# Reshaping a two-helix minibinder against peroxisome biogenesis protein 19-2

The starting design is a 65-residue minibinder with two helices joined by a short loop. Both lie against a largely hydrophobic surface of the target, peroxisome biogenesis protein 19-2 from flowering plants. The structures and binding changes described here all come from computation, and none has been measured.

Target sequence: MESLVETMFQQLLSKEILHEPMKEIELKYPQWLEAHKDGLNQEDYDRYSHQYELIKNLNEVYEQDPDNFPKIVDLMQKMQECGQPPSDIVRELAPDLDFSNLGLL

Starting binder sequence: NLSPKEERKRKKREAEEIYEILEKEFNELLEFVKENGYSPDIIKKVETLKEPVLKILQIYISALN

The two are predicted to dock like this:
Amino acid sequence: MESLVETMFQQLLSKEILHEPMKEIELKYPQWLEAHKDGLNQEDYDRYSHQYELIKNLNEVYEQDPDNFPKIVDLMQKMQECGQPPSDIVRELAPDLDFSNLGLL
Amino acid sequence: NLSPKEERKRKKREAEEIYEILEKEFNELLEFVKENGYSPDIIKKVETLKEPVLKILQIYISALN
Repeated sequence: MESLVETMFQQLLSKEILHEPMKEIELKYPQWLEAHKDGLNQEDYDRYSHQYELIKNLNEVYEQDPDNFPKIVDLMQKMQECGQPPSDIVRELAPDLDFSNLGLL
Repeated sequence: NLSPKEERKRKKREAEEIYEILEKEFNELLEFVKENGYSPDIIKKVETLKEPVLKILQIYISALN
């Protein structure tokens, strides 16, 4: 692997940039899942539970082995494939965020 | 000593600055790997990681309102 590119990836995915944001997101999942488990169909419950496990695993890597770039990349790609967080969690954390309102593409 | 509200505003300004830097750095890294003949696997990793990282920061920045 080219060391310059690897160094830039490590900086862009660093614990200093992403750990606190990811921890804030992680903390919302247990209460949300418990509150909604009876109202979600099984497919959605399984998907959101999987998101939570991936987020927990990512934060564990940041806490225990933050230089494990291959693992961080793998977890980020799996999180992207798992879809967006529950809308209620996003709305609670980010009430003004509107992805449909992208102006300058 | 900053109050909790003032501390949140400081964190938000820092996160907004980081967001702008990261967006620029991702774009520059992508151009660099394309222009310098890196493998398709490396180019794809740079392309696919930009959006999730920036979304995480957008959610965090909004939470600091």

The binder's helix 1 runs along the target's N-terminal stretch, with Leu22 and Phe26 against target Leu12, and Leu29 against target Met8. On helix 2, Leu49 meets target Phe9, Val73 and Met76, while Ile56 meets target Met22 and Met76. The binder's Lys11 and Tyr60 add polar links to target Glu20.

Each trial makes a change to the running best and is compared with it.

## The face of helix 2

What does I56M do, midway along helix 2? It is predicted to impair binding. Methionine keeps target Met22 and reaches target Ile25 and Ile55, but lets go of Met76. Nearby, the binder's Ile59 slips off target Leu93. A long, flexible chain may hold this region less firmly than branched isoleucine, which stays.

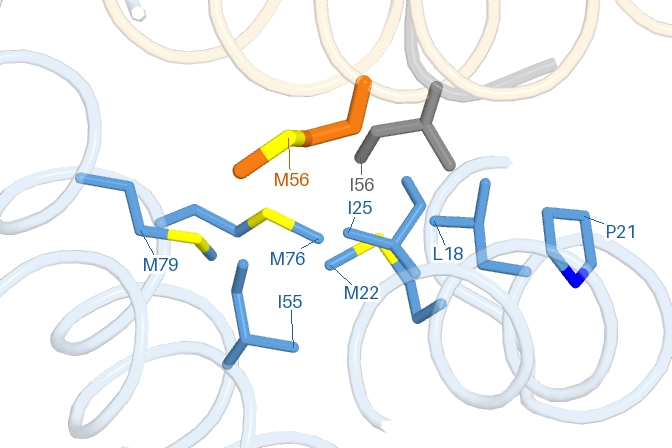
The I56M change near target Met22, Ile25, Ile55 and Met76, with the old side chain in gray, the new one in orange and target residues in blue. These views use one predicted model apiece and draw its polar contacts as dashes; the text follows the consensus of the predictions, so the two can differ.

How does L49F fare, earlier in the same helix? This design is expected to be a stronger binder, and it becomes the running best. Phenylalanine retains leucine's partners on the target, Phe9, Val73 and Met76, and adds Leu13 and Gln77. The binder's Thr48 also gains a backbone hydrogen bond to target Gln80. The ring probably fills a hydrophobic pocket that leucine left partly empty.

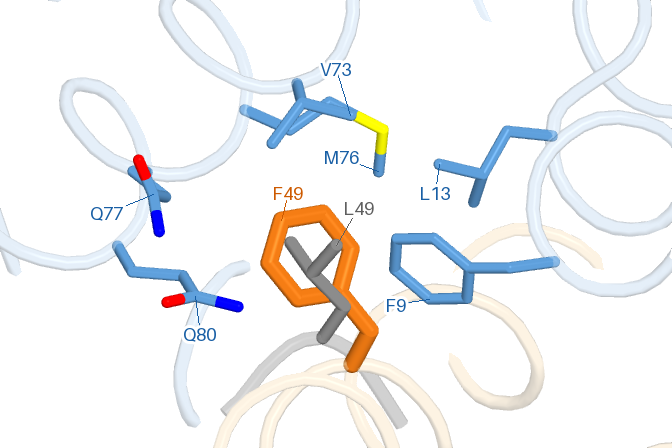
The L49F change among target Phe9, Leu13, Val73, Met76 and Gln77.

What follows from the charge reversal K55E? It is predicted to be severely damaging, so lysine remains. The contacts don't explain this: lysine has no persistent partner at this stage, and glutamate gains a hydrogen bond to target Gln84. The target is acidic overall, so an added negative charge may be repelled.

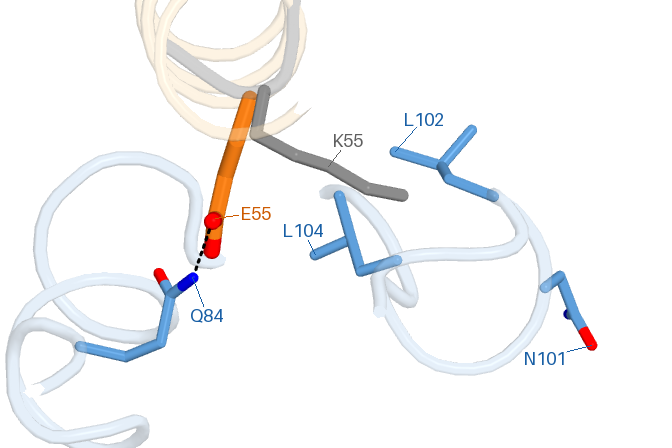
The K55E change with target Gln84, Asn101, Leu102 and Leu104.

And K45Y, near the start of helix 2? The change is predicted to be deleterious and is dropped. Lysine lies against target Phe9, and tyrosine keeps that contact while extending to Val73. The contacts offer no clear cause, though this is another loss of positive charge beside an acidic target.

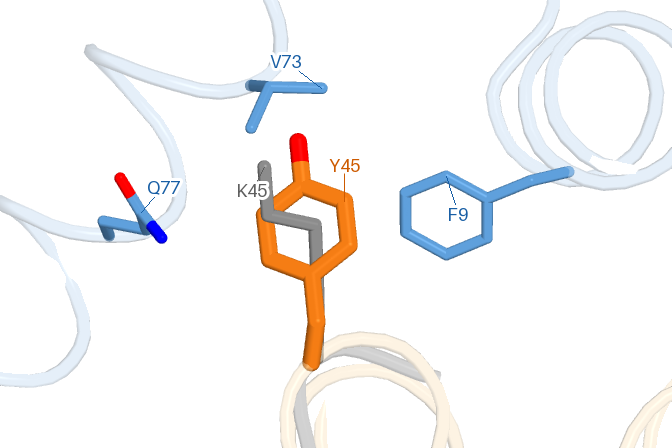
The K45Y change beside target Phe9, Val73 and Gln77.

## Helix 1 and the target's N-terminal stretch

What comes of F32I, at the loop end of helix 1? It is predicted to be neutral, leaving the running best as it is. Phenylalanine touches target Val5, whereas isoleucine touches Met8. One hydrophobic contact seems to stand in for the other.

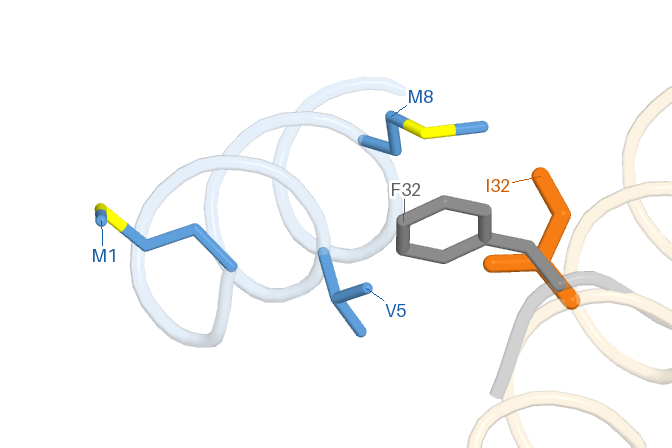
The F32I change near target Met1, Val5 and Met8.

How does the middle of helix 1 respond to L22Y? The result is expected to be a weaker binder and is set aside. Like leucine, tyrosine rests against target Leu12 and Ile17, and it adds hydrogen bonding to the backbone of target Gln11 and Leu12. The bulk of a rigid ring may cost more here than that bonding returns.

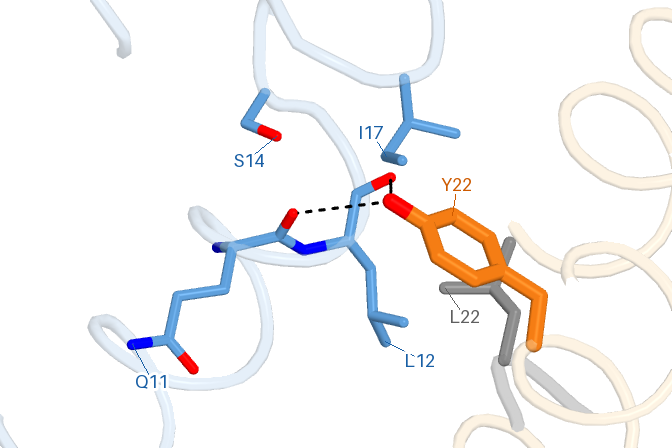
The L22Y change with target Gln11, Leu12, Ser14 and Ile17.

## The hydrophobic core and its rim

What happens with F49W? It is predicted to impair binding sharply, and Phe49 stays. The modelled complex has no reliable arrangement, so tryptophan's contacts can't be described. Its double ring may be too large for the space between target Phe9 and Met76, but that is a guess.

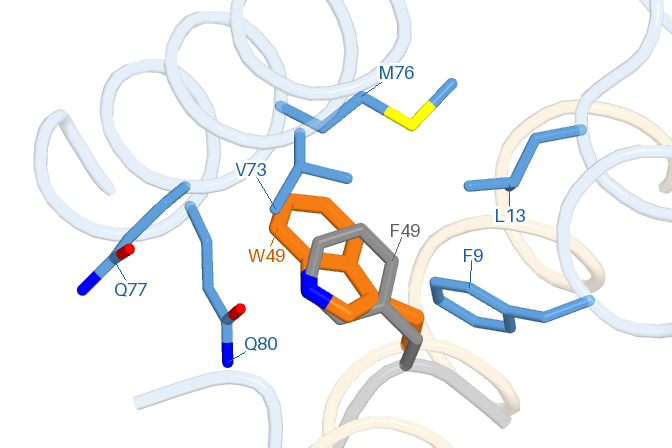
The F49W change with target Phe9, Leu13, Val73, Met76 and Gln77.

Where does I56V leave the design? The change is predicted to be tolerated, with no real gain, so isoleucine is kept. In the running best, isoleucine touches target Leu18 and Met22. Valine holds Met22 and trades Leu18 for Pro21 and Ile25. Both side chains are compact and branch at the beta carbon, which may be why valine can substitute where methionine could not.

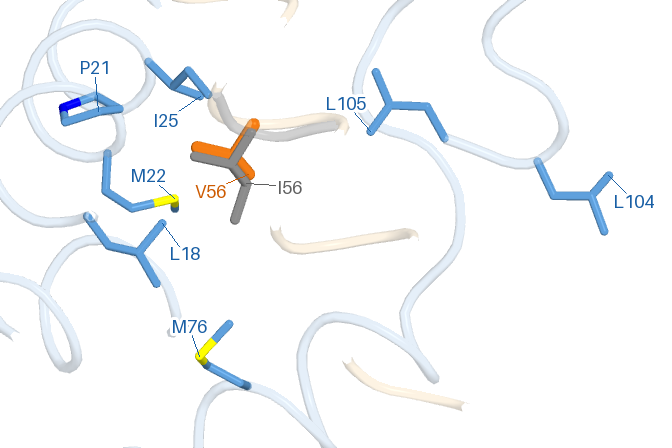
The I56V change among target Leu18, Pro21, Met22 and Ile25.

What about the same residue at another site, F49V? Here the change is predicted to be damaging and is not kept. Valine still touches target Phe9, Leu13 and Met76, but falls short of Val73 and Gln77, and the bond from binder Thr48 to target Gln80 disappears. Neighbouring binder residues close in on Met76, apparently without making up for an underfilled pocket.

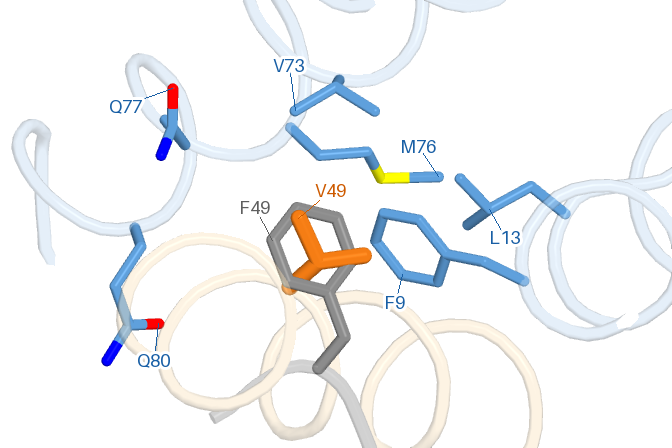
The F49V change among target Phe9, Leu13, Val73, Met76 and Gln77.

How does L29F play out on helix 1? This design is expected to be a much weaker binder, so leucine stays. Leucine sits against target Met8 and Phe9, while the ring leaves Phe9 and turns toward Leu4 and Val5. The binder's Phe32 and Val33 both lose their hold on Val5, which suggests that the larger side chain crowds out its neighbours.

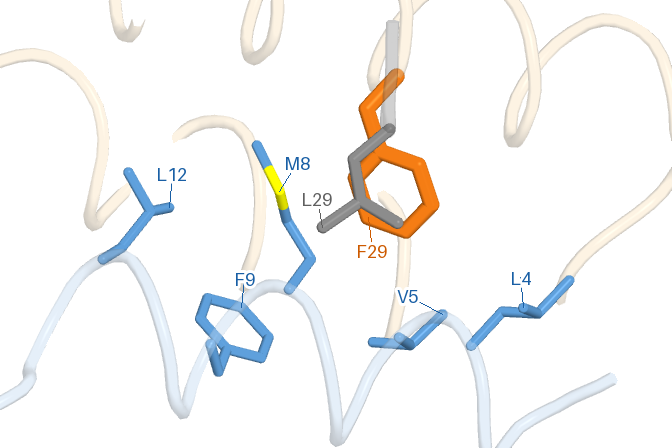
The L29F change along target Leu4, Val5, Met8, Phe9 and Leu12.

What is the effect of P52F, within helix 2? It is predicted to be neutral, and proline is retained. Proline touches only target Gln80, and phenylalanine adds Met76 and Met79. However, the binder's Thr48 loses its backbone hydrogen bond to Gln80, so gain and loss may cancel.

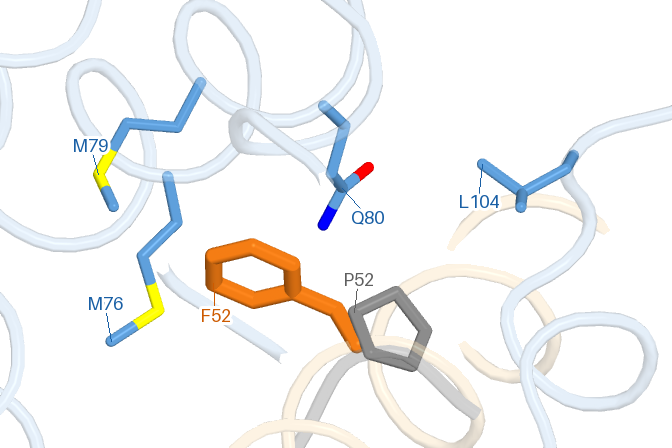
The P52F change beside target Met76, Met79 and Gln80.

## The surface around target Leu12 and Met22

How does L22Q compare with the running best? It is predicted to improve binding and is carried forward alongside L49F. Glutamine preserves leucine's contacts with target Leu12 and Ile17 while forming a hydrogen bond to the Leu12 backbone. Farther away, the binder's Ser62 picks up target Leu97. Tyrosine also reached this backbone, so the benefit plausibly lies in making the bond with a slim, flexible side chain.

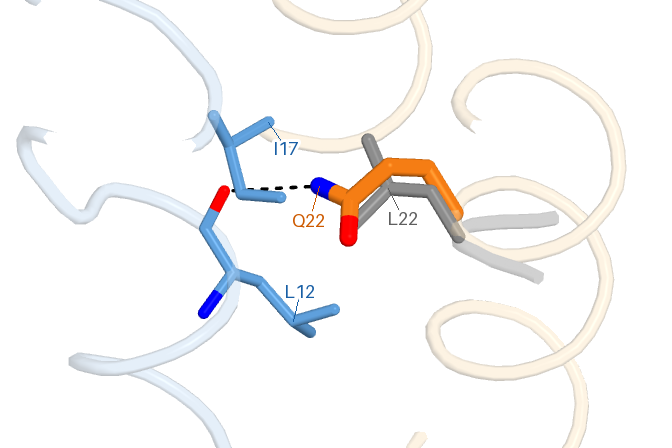
The L22Q change next to target Leu12 and Ile17.

And glutamine on helix 2, as I56Q? This change is predicted to be strongly deleterious and is discarded. Glutamine keeps target Met22 and reaches Met79, but finds no hydrogen bond, and the binder shifts on the target. Although some new contacts form, binder Phe49 loses target Leu13, and binder Tyr60 loses its bond to target Glu20. An unpaired amide is probably costly in such oily surroundings.

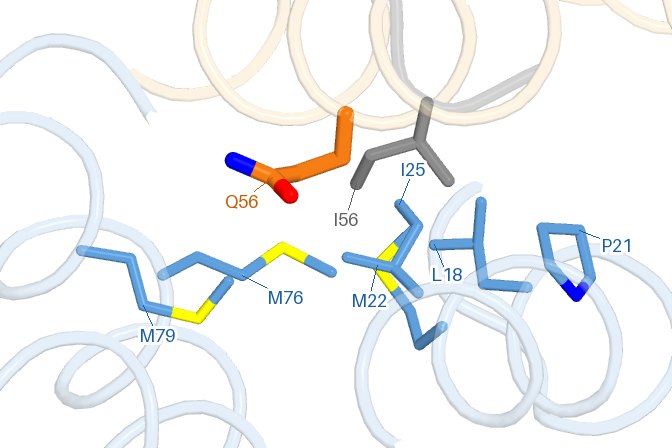
The I56Q change among target Leu18, Met22, Ile25, Met76 and Met79.

What does I56F make of the same site? It is predicted to impair binding greatly, so Ile56 remains. The ring touches target Ile25 and Met79 as well as Met22, yet the wider reach doesn't pay. Taken with methionine, valine and glutamine, this suggests a site that needs a compact shape as well as a nonpolar one.

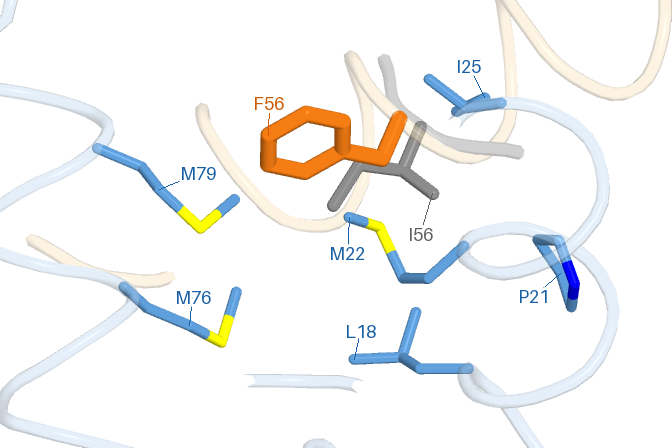
The I56F change among target Leu18, Met22, Ile25, Met76 and Met79.

What does F26W bring to helix 1? The change is predicted to be advantageous and joins L49F and L22Q in the running best. Phenylalanine reaches only target Leu12, whereas tryptophan also covers Phe9 and Leu13. Those residues border the binder's Phe49 too, so the larger ring probably ties both helices into one hydrophobic cluster. That seems to outweigh the loss of contacts between binder Ile18 and target Ile17, and between binder Ile59 and target Ile25.

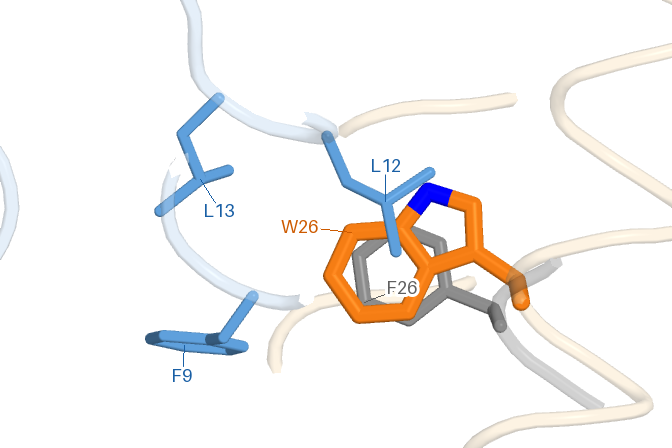
The F26W change against target Phe9, Leu12 and Leu13.

## Target Val73, Glu20 and their surroundings

What does the added hydroxyl of F49Y do? The design is expected to be a weaker binder, and phenylalanine is kept. Tyrosine forms a hydrogen bond to the backbone of target Val73 but gives up Leu13 and Gln77. The binder's Gln22 also loses its bond to target Leu12. Satisfying the hydroxyl may pull the ring away from its best seat.

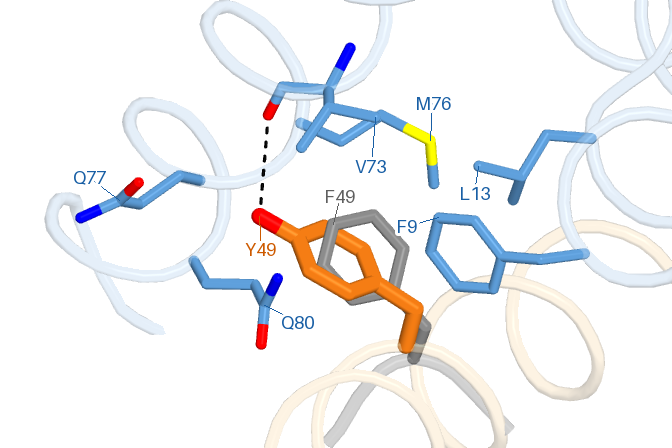
The F49Y change among target Phe9, Leu13, Val73, Met76 and Gln77.

What happens with Y60A, toward the end of helix 2? It is predicted to be deleterious, so tyrosine stays. Tyrosine lies across target Glu20, Pro21 and Glu24 and hydrogen-bonds to Glu20, while alanine keeps only Pro21. Both the ring's coverage and its hydroxyl likely help, though this trial can't separate them.

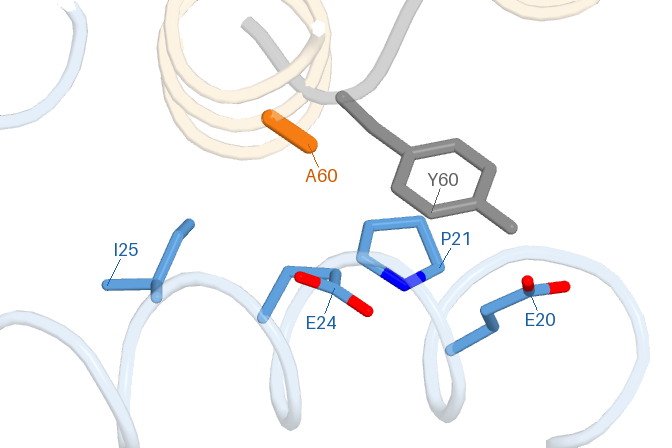
The Y60A change beside target Glu20, Pro21, Glu24 and Ile25.

And E7K, near the binder's N-terminus? This charge reversal is predicted to be neutral and is not adopted. Neither side chain makes lasting contact with the target, so the position is probably too remote for its charge to matter much.

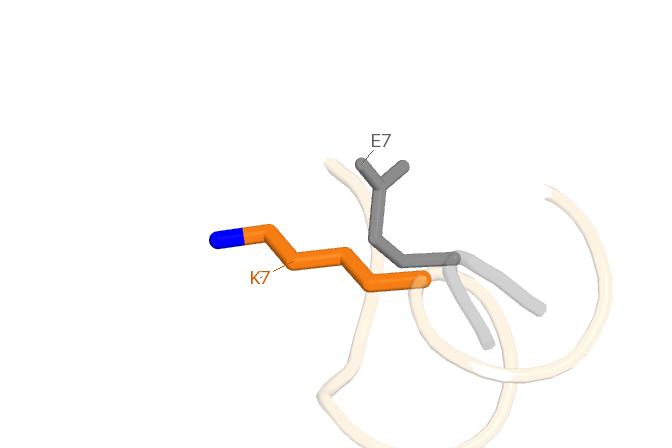
The E7K change, with no target residue close enough to be drawn.

## The whole interface

The best design combines L22Q + F26W + L49F. It is expected to be a much stronger binder than the starting design, and its interface is predicted with confidence.

Final binder sequence: NLSPKEERKRKKREAEEIYEIQEKEWNELLEFVKENGYSPDIIKKVETFKEPVLKILQIYISALN

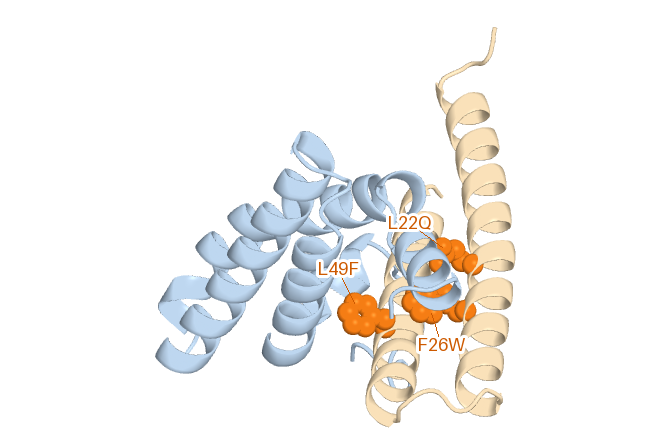
The final complex, with the target in pale blue, the binder in pale orange and the side chains that differ from the start as orange spheres.

The predictions favor a closely fitted hydrophobic core around target Phe9, Leu12, Leu13 and Met76. On the binder, that means a broad tryptophan at 26 and phenylalanine at 49, where the smaller, larger and hydroxyl-bearing alternatives all fare worse. Other core sites call for restraint: leucine rather than phenylalanine at 29, and compact isoleucine or valine at 56, facing target Met22. Positions 32 and 52 appear more forgiving.

Around that core, the predictions favor a slim glutamine at binder position 22 to reach the target's Leu12 backbone, and tyrosine at 60 to meet target Glu20. They also favor keeping the binder's Lys45 and Lys55, the latter lying against target Leu102, Leu104 and Leu105 in the final complex. The things to avoid are a negative charge at 55, a long or polar side chain at 56, and any ring too bulky for its site, even one that brings a new contact or hydrogen bond.